Nanobody variants against a DUF4911 domain-containing protein

The target, a DUF4911 domain-containing protein from Leptotrichiaceae, or possibly one domain of it: MIDYEYIIKIDRKDIDIMNKITEAYEGIGNIRTLSASEGLVKILTNKYFLNDVDLMLEKIRKVFKINVEVLSIKKWEGEI

The starting binder, a nanobody (VHH): QVQLVETGGGLVQPGGSLRLSCTASGFDIEEYFLRWVRQAPGKGLEWLSGILPFSGRTTYADSVKGRFTISRDNAKNTLYLQMNSLQPDDTAVYFCAASLLGGVSFGDLNAPMDYWGQGTQVTVSS

The predicted pose of the binder on its target:
């Protein structure tokens, strides 16, 4: 079940690698590009993987040197 | 009706300990990026520590890592700062702050905060 939504801003040049890195952490969340030109992506996750997503984002900042700006973390109220 | 209220400040001797509390009303602190910040006499704001929404993952400024511990009690809607091994240069007004929006890092105090407390004075002196 999806419980949480991260809205993230990154440089547009980094979107493709961001998607690939997140997919390599398979099972902790689903990444979607909201706007390639604005560098906006979202990650959907559940309560069991919140800490894993946070750890992944830290590694992305430190290891891959990508400027990850977490704009918001909210309970996801999507369609069911 | 929305507010953050810090308590627990006071006078403590060098090497001593103090625990600050920050109680929120009018909003749920679990949903917010939470921060402790201090301002020493004649100085600018210095970020100390933060907690992420929901997960509760914590981060610390190098200047306080190992001595200060941030924590959150969602049931009491209260944020804490446990301060150990206090020294005279820890003397400052300590603030808690909350925002729905994050930023590149917790240390970016130019990011908009939705709420600030009024501050509590901590004085470390023999």
């Amino acid at each position: 079940m999806i419980d949480y939504e991260y809205i993230i801003k990154i440089d547009r040049k980094d979107i493709d690698i961001m998607n690939k890195i997140t997919e390599a952490y398979e099972g902790i969340g689903n990444i979607r590009t909201l706007s390639a030109s604005e560098g906006l992506v979202k990650i959907l996750t559940n309560k069991y993987f919140l800490n894993d997503v946070d750890l992944m984002l830290e590694k992305i900042r430190k290891v891959f040197k990508i400027n990850v700006e977490v704009l918001s973390i909210k309970k996801w109220e999507g369609e069911i | 009706q929305v507010q953050l209220v810090e308590t627990g400040g006071g006078l403590v001797q060098p090497g001593g300990s103090l625990r600050l509390s920050c109680t929120a009303s009018g909003f749920d602190i679990e949903e917010y990026f939470l921060r402790w910040v201090r301002q020493a006499p004649g100085k600018g704001l210095e970020w100390l520590s933060g907690i992420l929404p929901f997960s509760g993952r914590t981060t610390y400024a190098d200047s306080v890592k190992g001595r200060f511990t941030i924590s959150r009690d969602n049931a009491k809607n209260t944020l804490y700062l446990q301060m150990n091994s206090l020294q005279p240069d820890d003397t400052a007004v300590y603030f808690c702050a909350a925002s729905l929006l994050g930023g590149v890092s917790f240390g970016d105090l130019n990011a908009p905060m939705d709420y600030w407390g009024q501050g509590t004075q901590v004085t470390v002196s023999s």

Numbering runs sequentially along each chain, without an antibody scheme. All structures and binding effects here are computed, and none is measured in a laboratory.

The site combines strands and a helix. In the binder's CDR3 loop, Gly102 and Gly103 make backbone-to-backbone hydrogen bonds with target strand residues Leu71 and Val70, respectively, and Val104 rests on target Glu69. In CDR1, Phe33 covers target Val70, Ser72 and Ile73. In CDR2, Pro53 meets target Ile73, and Phe54 lies against target Tyr4, Ile73, Lys74 and Lys75.

CDR2 also reaches the helix, where binder Leu52 touches target Asp54 and binder Ser55 hydrogen-bonds to it. Binder Arg57 lies along target Asp54 and Leu55 and forms a salt bridge with target Glu58.

Each variant is built on, and compared with, the template: the best design so far, initially the starting binder. Mutations always refer to the binder.

Given S55W+G103R, predicted binding drops sharply, and the binder cannot be placed reliably. Tryptophan removes the hydroxyl that bonds to target Asp54, while arginine adds bulk where the backbone meets target Val70. Either could be responsible.

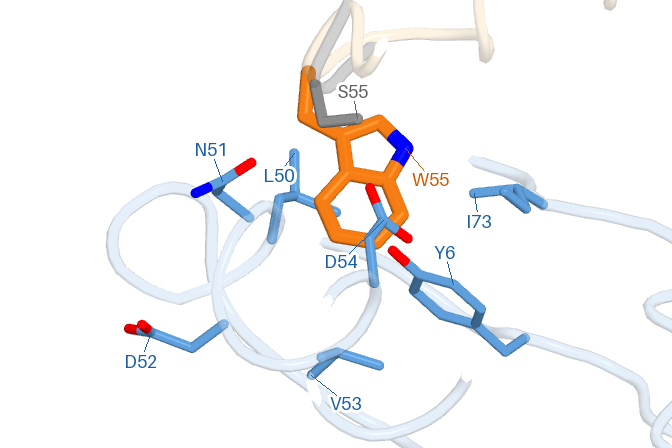
S55W overlaid on the template's pose near target Leu50, Asn51 and Asp54, with the old side chain gray, the new one orange and target residues blue. The close-ups each come from a single predicted structure, whose polar contacts are dashed; the text counts only contacts that most of the models share.

With L101I+V104F, the binder is expected to bind about as well as before. Ile101, like leucine, only grazes target Leu71. Phe104 extends the contact from target Glu69 to Asn67 and Val68, but the wider footprint brings no evident gain, and the template stays.

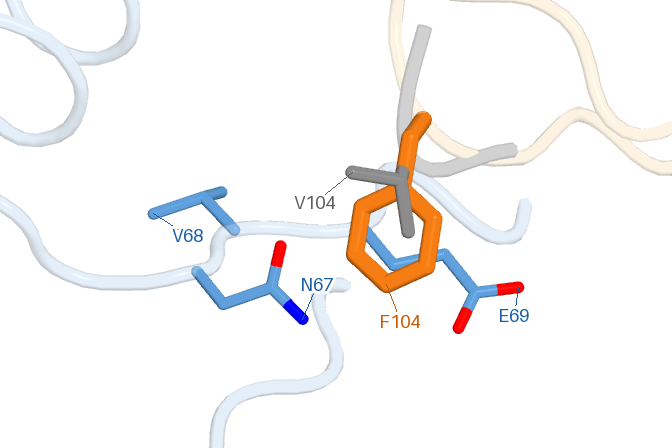
V104F beside target Asn67, Val68 and Glu69.

When G102P+V104S is introduced, the modelled complex is far weaker, with no dependable pose. Proline lacks an amide hydrogen and restricts the backbone, which could disrupt pairing with target Leu71. Serine's effect beside target Glu69 cannot be separated from that.

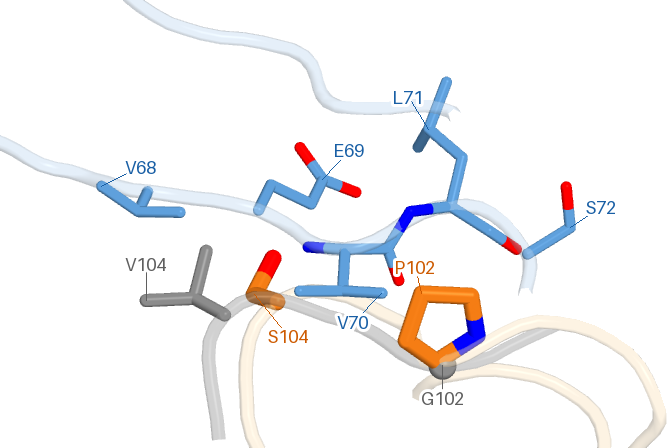
G102P+V104S overlaid on the template's pose along target Val68 to Ser72.

The computation for F33Y+R57Y gives much weaker binding and an uncertain placement. Tyr33 adds a hydroxyl to a ring that sits against nonpolar target Val70 and Ile73, and Tyr57 cannot form the salt bridge with target Glu58. Either change may contribute.

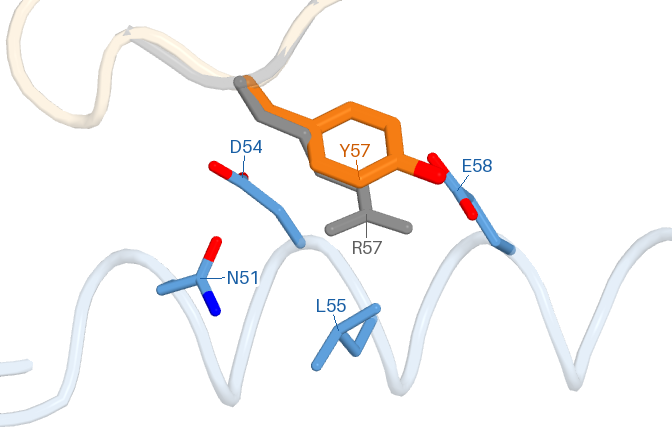
R57Y overlaid on the template's pose near target Asp54, Leu55 and Glu58.

Against the template, F54L+S55W is computed to be strongly negative for binding. No clear pose emerges. Leucine removes the ring beside target Tyr4, and tryptophan again replaces the serine at target Asp54. Both S55W variants fare badly, suggesting crowding, though neither isolates it.

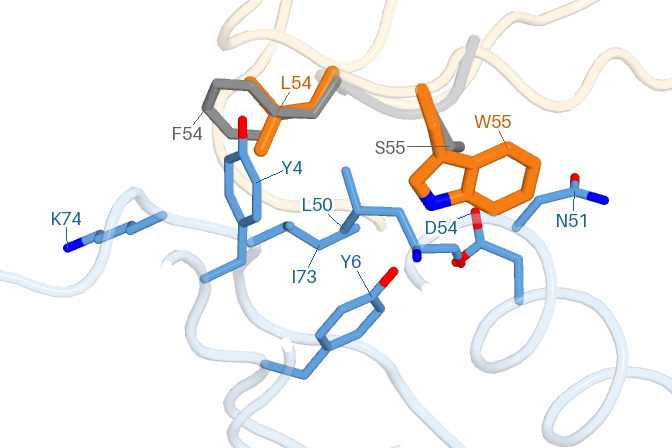
F54L+S55W overlaid on the template's pose near target Tyr4, Asp54 and Ile73.

Given P53V+V104L, predicted binding falls steeply, leaving the geometry unresolved. Both side chains stay nonpolar, so the former contacts with target Ile73 and Glu69 explain little. Losing proline's rigidity may alter CDR2.

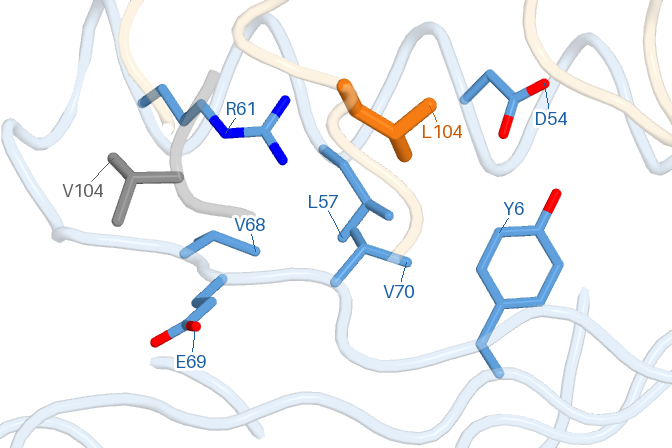
V104L overlaid on the template's pose near target Arg61, Val68 and Glu69.

If the binder carries P53T+F54Y, it is expected to bind far worse. Both mutations add hydroxyls to the part of CDR2 that covers target Ile73, and threonine also frees the backbone. Without a trustworthy pose, the cause stays open.

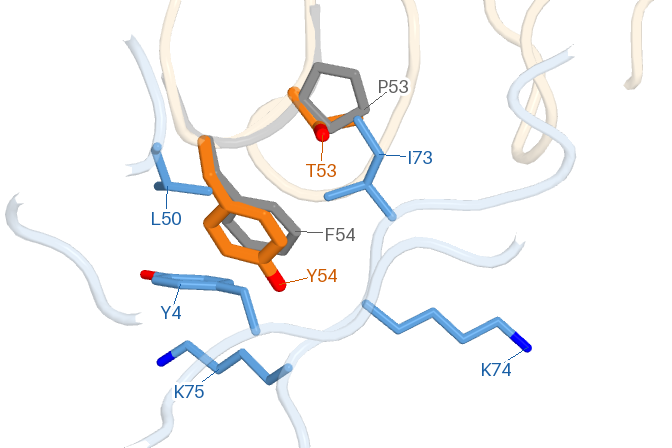
P53T+F54Y overlaid on the template's pose near target Tyr4, Ile73 and Lys75.

When G102R+G103L is introduced, the predicted complex is much weaker and has no settled arrangement. The glycines it replaces pair with target Leu71 and Val70. Glycine allows close approach and unusual backbone angles, which these larger residues probably hinder.

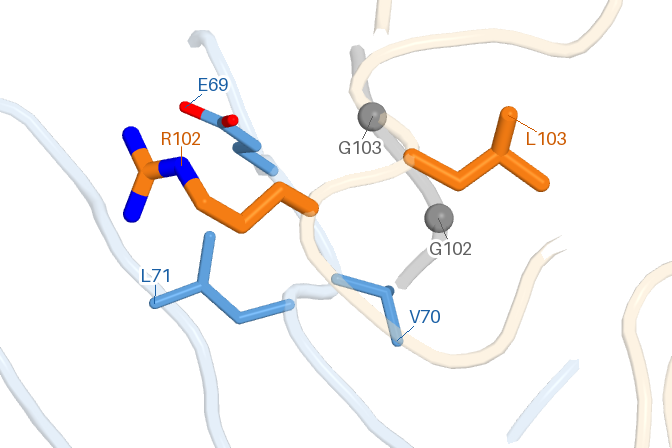
G102R+G103L overlaid on the template's pose beside target Glu69, Val70 and Leu71.

For L52N+L101D, the computation gives far weaker binding and no reliable pose. Asparagine replaces the leucine resting on target Asp54. Aspartate puts a charge near target Leu71, on a strand that also carries acidic Glu69, plausibly a poor setting for it.

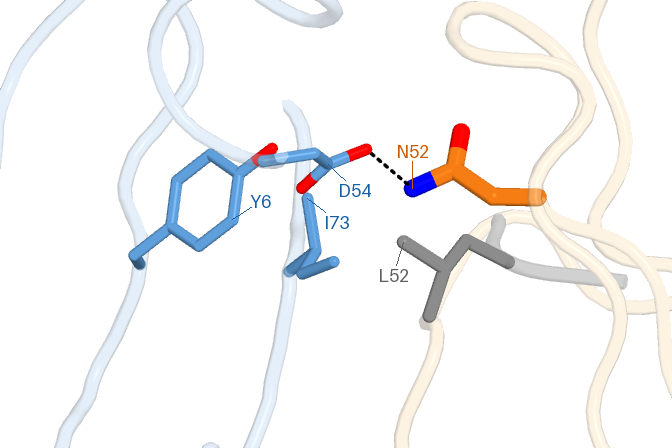
L52N near target Tyr6, Asp54 and Ile73.

Compared with the template, F33L+G103K is predicted to be very unfavorable for binding. The pose is undetermined. Leucine may cover target Val70 and Ile73 less well than a ring, and lysine may obstruct the backbone pairing at target Val70.

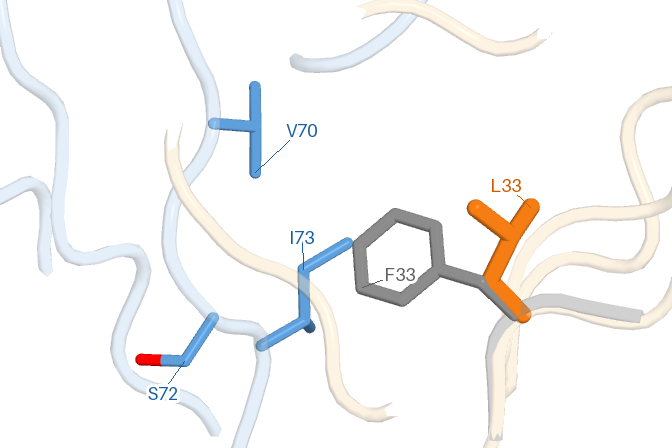
F33L overlaid on the template's pose against target Val70, Ser72 and Ile73.

Given F54W+T59D, predicted binding stays about level. Trp54 keeps contact with target Tyr4, Ile73 and Lys75, loses Lys74, and hydrogen-bonds to the Ile73 backbone. Binder position 59 makes no lasting contact either way, and Gly102 switches its backbone bond from target Leu71 to Val70. A larger ring seems tolerated, but neither mutation is kept.

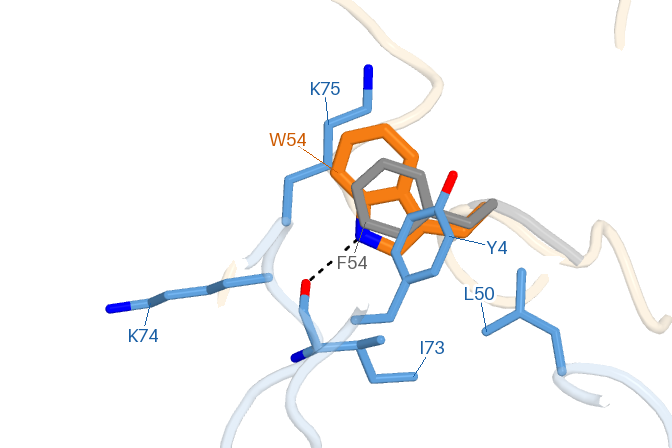
F54W among target Tyr4, Ile73, Lys74 and Lys75.

With F33Y+V104T, the binder is expected to bind worse, and its placement is uncertain. Threonine keeps valine's shape beside target Glu69 but adds polarity. Both F33Y variants lose ground, hinting that a hydroxyl fits poorly against target Val70 and Ile73, though each carries another mutation.

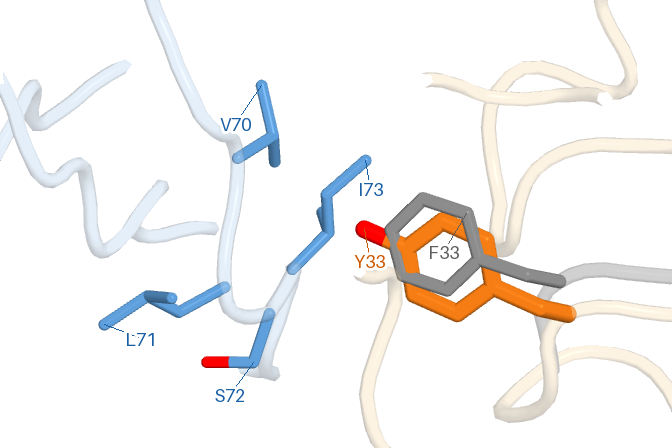
F33Y near target Val70, Ser72 and Ile73.

When F54M+R57A is introduced, the modelled complex is far weaker and lacks a credible pose. Methionine replaces the flat ring against target Tyr4 and Ile73 with a flexible chain, and alanine is probably too short to reach target Leu55 or Glu58. Either loss could matter.

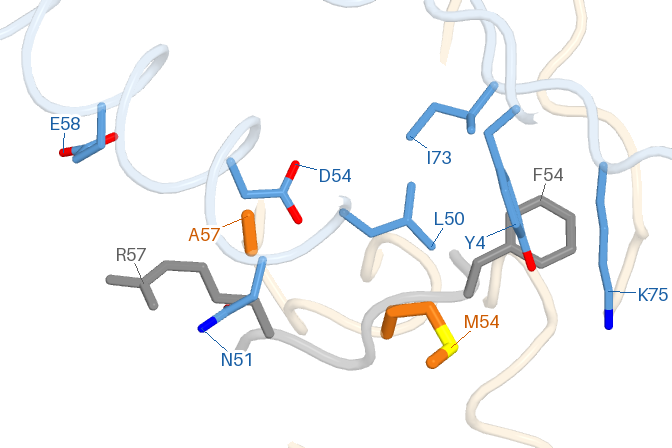
F54M+R57A near target Tyr4, Asp54, Glu58 and Ile73.

The computation for P53R+F54Y gives roughly unaltered binding, although in a different pose. In place of proline's contact with target Ile73, Arg53 touches target Leu50, hydrogen-bonds to Asn51 and forms a salt bridge with Asp54. Binder Tyr54 now bonds to target Tyr4 and rests on Lys47 and Leu50. The new contacts apparently only make up for those lost, and the template stands.

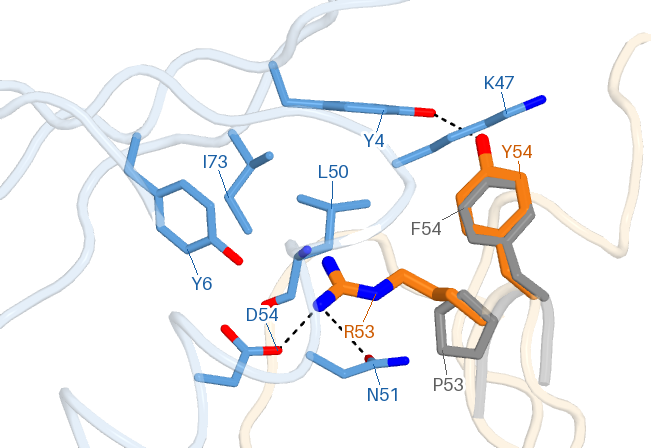
P53R+F54Y near target Tyr4, Lys47, Leu50, Asn51 and Asp54, with the template overlaid on the new pose.

Against the template, L100I+L101F is computed to be strongly positive for binding. Leu101 only grazes target Leu71, whereas Phe101 lies against both Glu69 and Leu71. Ile100 remains peripheral, brushing target Leu71, Ser72 and now Lys74. Nearby, binder Gly102 moves its backbone bond from target Leu71 to Val70, and the backbones of binder Gly103 and Val104 gain hydrogen bonds to target Arg61. The ring may help seat CDR3 along the strand, although the gain belongs to the pair. This variant becomes the template.

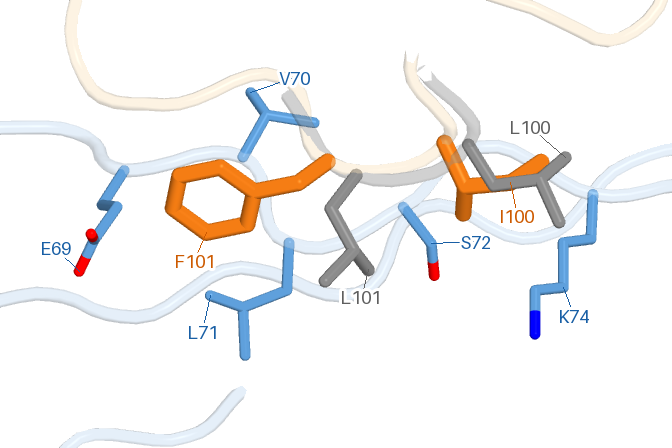
L100I+L101F beside target Glu69, Leu71, Ser72 and Lys74.

Given R57I+V104S, predicted binding rises. Ile57 gives up the salt bridge with target Glu58, but packs against Asn51, Asp54 and Leu55, where the template's arginine packs only against Leu55. Ser104 trades valine's contact with target Glu69 for a hydrogen bond to Asn67, keeping the backbone bond to Arg61. Binder Ile100 also settles onto target Ser72. The salt bridge thus appears dispensable here, and proline looks the likelier cause of the earlier G102P+V104S loss. Both mutations join the template.

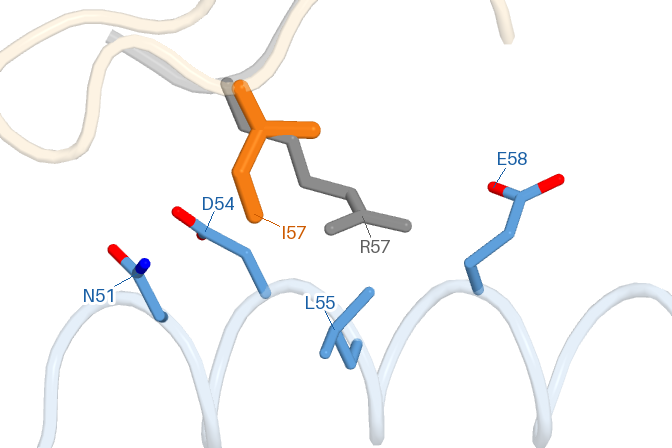
R57I beside target Asn51, Asp54, Leu55 and Glu58.

If the binder carries S55D+I100N, it is expected to bind far worse, with no well-defined pose. Ser55 sits against target Leu50 and Asn51 and bonds to Asp54, whose negative charge would probably repel another aspartate. Asn100 replaces the isoleucine resting on target Ser72 and may add to the loss.

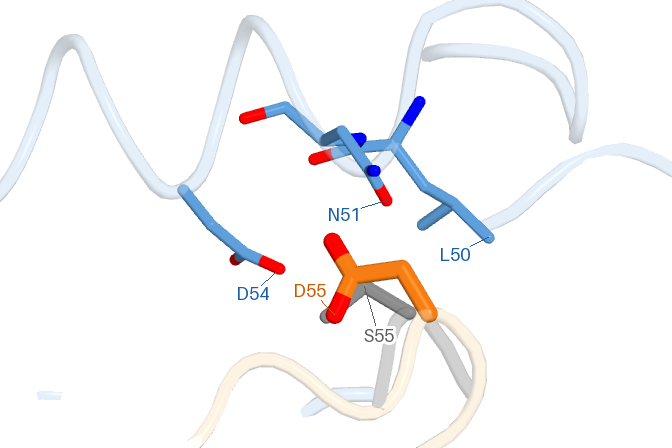
S55D overlaid on the template's pose near target Leu50, Asn51 and Asp54.

When G102Y+S104W is introduced, the predicted complex is much weaker and its geometry unreliable. Tyrosine may obstruct backbone pairing with target Val70, in keeping with the other replacements of Gly102. Tryptophan removes the hydroxyl that bonds to target Asn67, though bulk alone is a doubtful explanation there, since Phe104 is tolerated in an earlier variant.

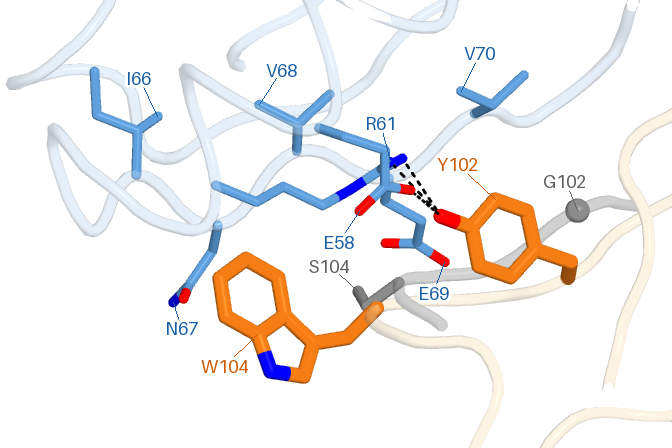
G102Y+S104W near target Arg61, Asn67, Glu69 and Val70.

For F54Y+F101Y, the computation gives tighter binding. Tyr54 keeps phenylalanine's contacts with target Tyr4, Ile73, Lys74 and Lys75. Tyr101 still covers target Glu69 and Leu71, and adds a hydrogen bond to Glu69, whose carboxylate is a good partner for a hydroxyl. That bond is a plausible source of the gain, but neither mutation is tested alone. Both are kept.

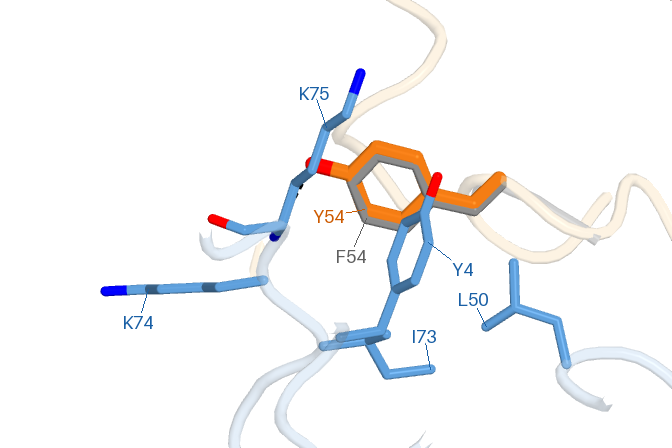
F54Y among target Tyr4, Ile73, Lys74 and Lys75.

The best design overall carries F54Y+R57I+L100I+L101Y+V104S relative to the start. It is predicted to bind far better than the starting binder, and its interface is modelled with confidence.

Its sequence: QVQLVETGGGLVQPGGSLRLSCTASGFDIEEYFLRWVRQAPGKGLEWLSGILPYSGITTYADSVKGRFTISRDNAKNTLYLQMNSLQPDDTAVYFCAASIYGGSSFGDLNAPMDYWGQGTQVTVSS

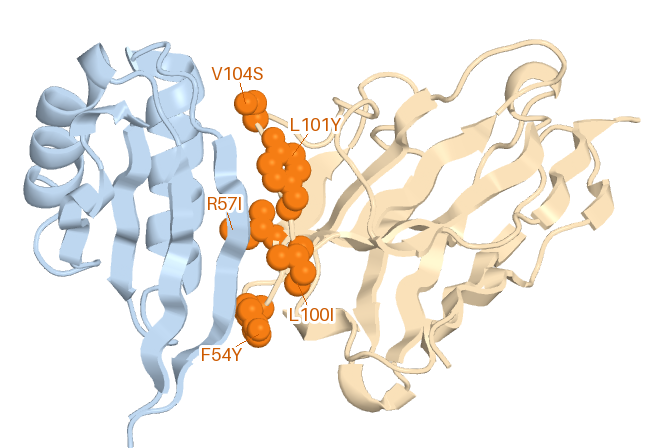
The final complex, with the target pale blue, the binder pale orange and side chains that differ from the start as orange spheres.

The predictions favor a binder that pairs its CDR3 backbone with the target strand at Val70 and reaches target Arg61. That calls for glycine at binder positions 102 and 103, since every variant replacing either fares far worse. Around them, the preferred combination is Ile100 on target Ser72, an aromatic ring at 101 over target Glu69 and Leu71, ideally tyrosine, and a small polar serine at 104 bonding to target Asn67.

In the other loops, the predictions favor Phe33 and Pro53 against target Ile73, with an aromatic residue at binder position 54 beside target Tyr4. Along the helix, they favor binder Leu52, a small neutral Ser55 bonding to target Asp54, and nonpolar Ile57 against target Leu55. Changes to avoid in the binder appear to be bulk or negative charge at 55, aspartate at 101, loss of the ring at 54 and replacement of Phe33. Because the mutations all come in pairs, each of these single-position preferences remains an inference.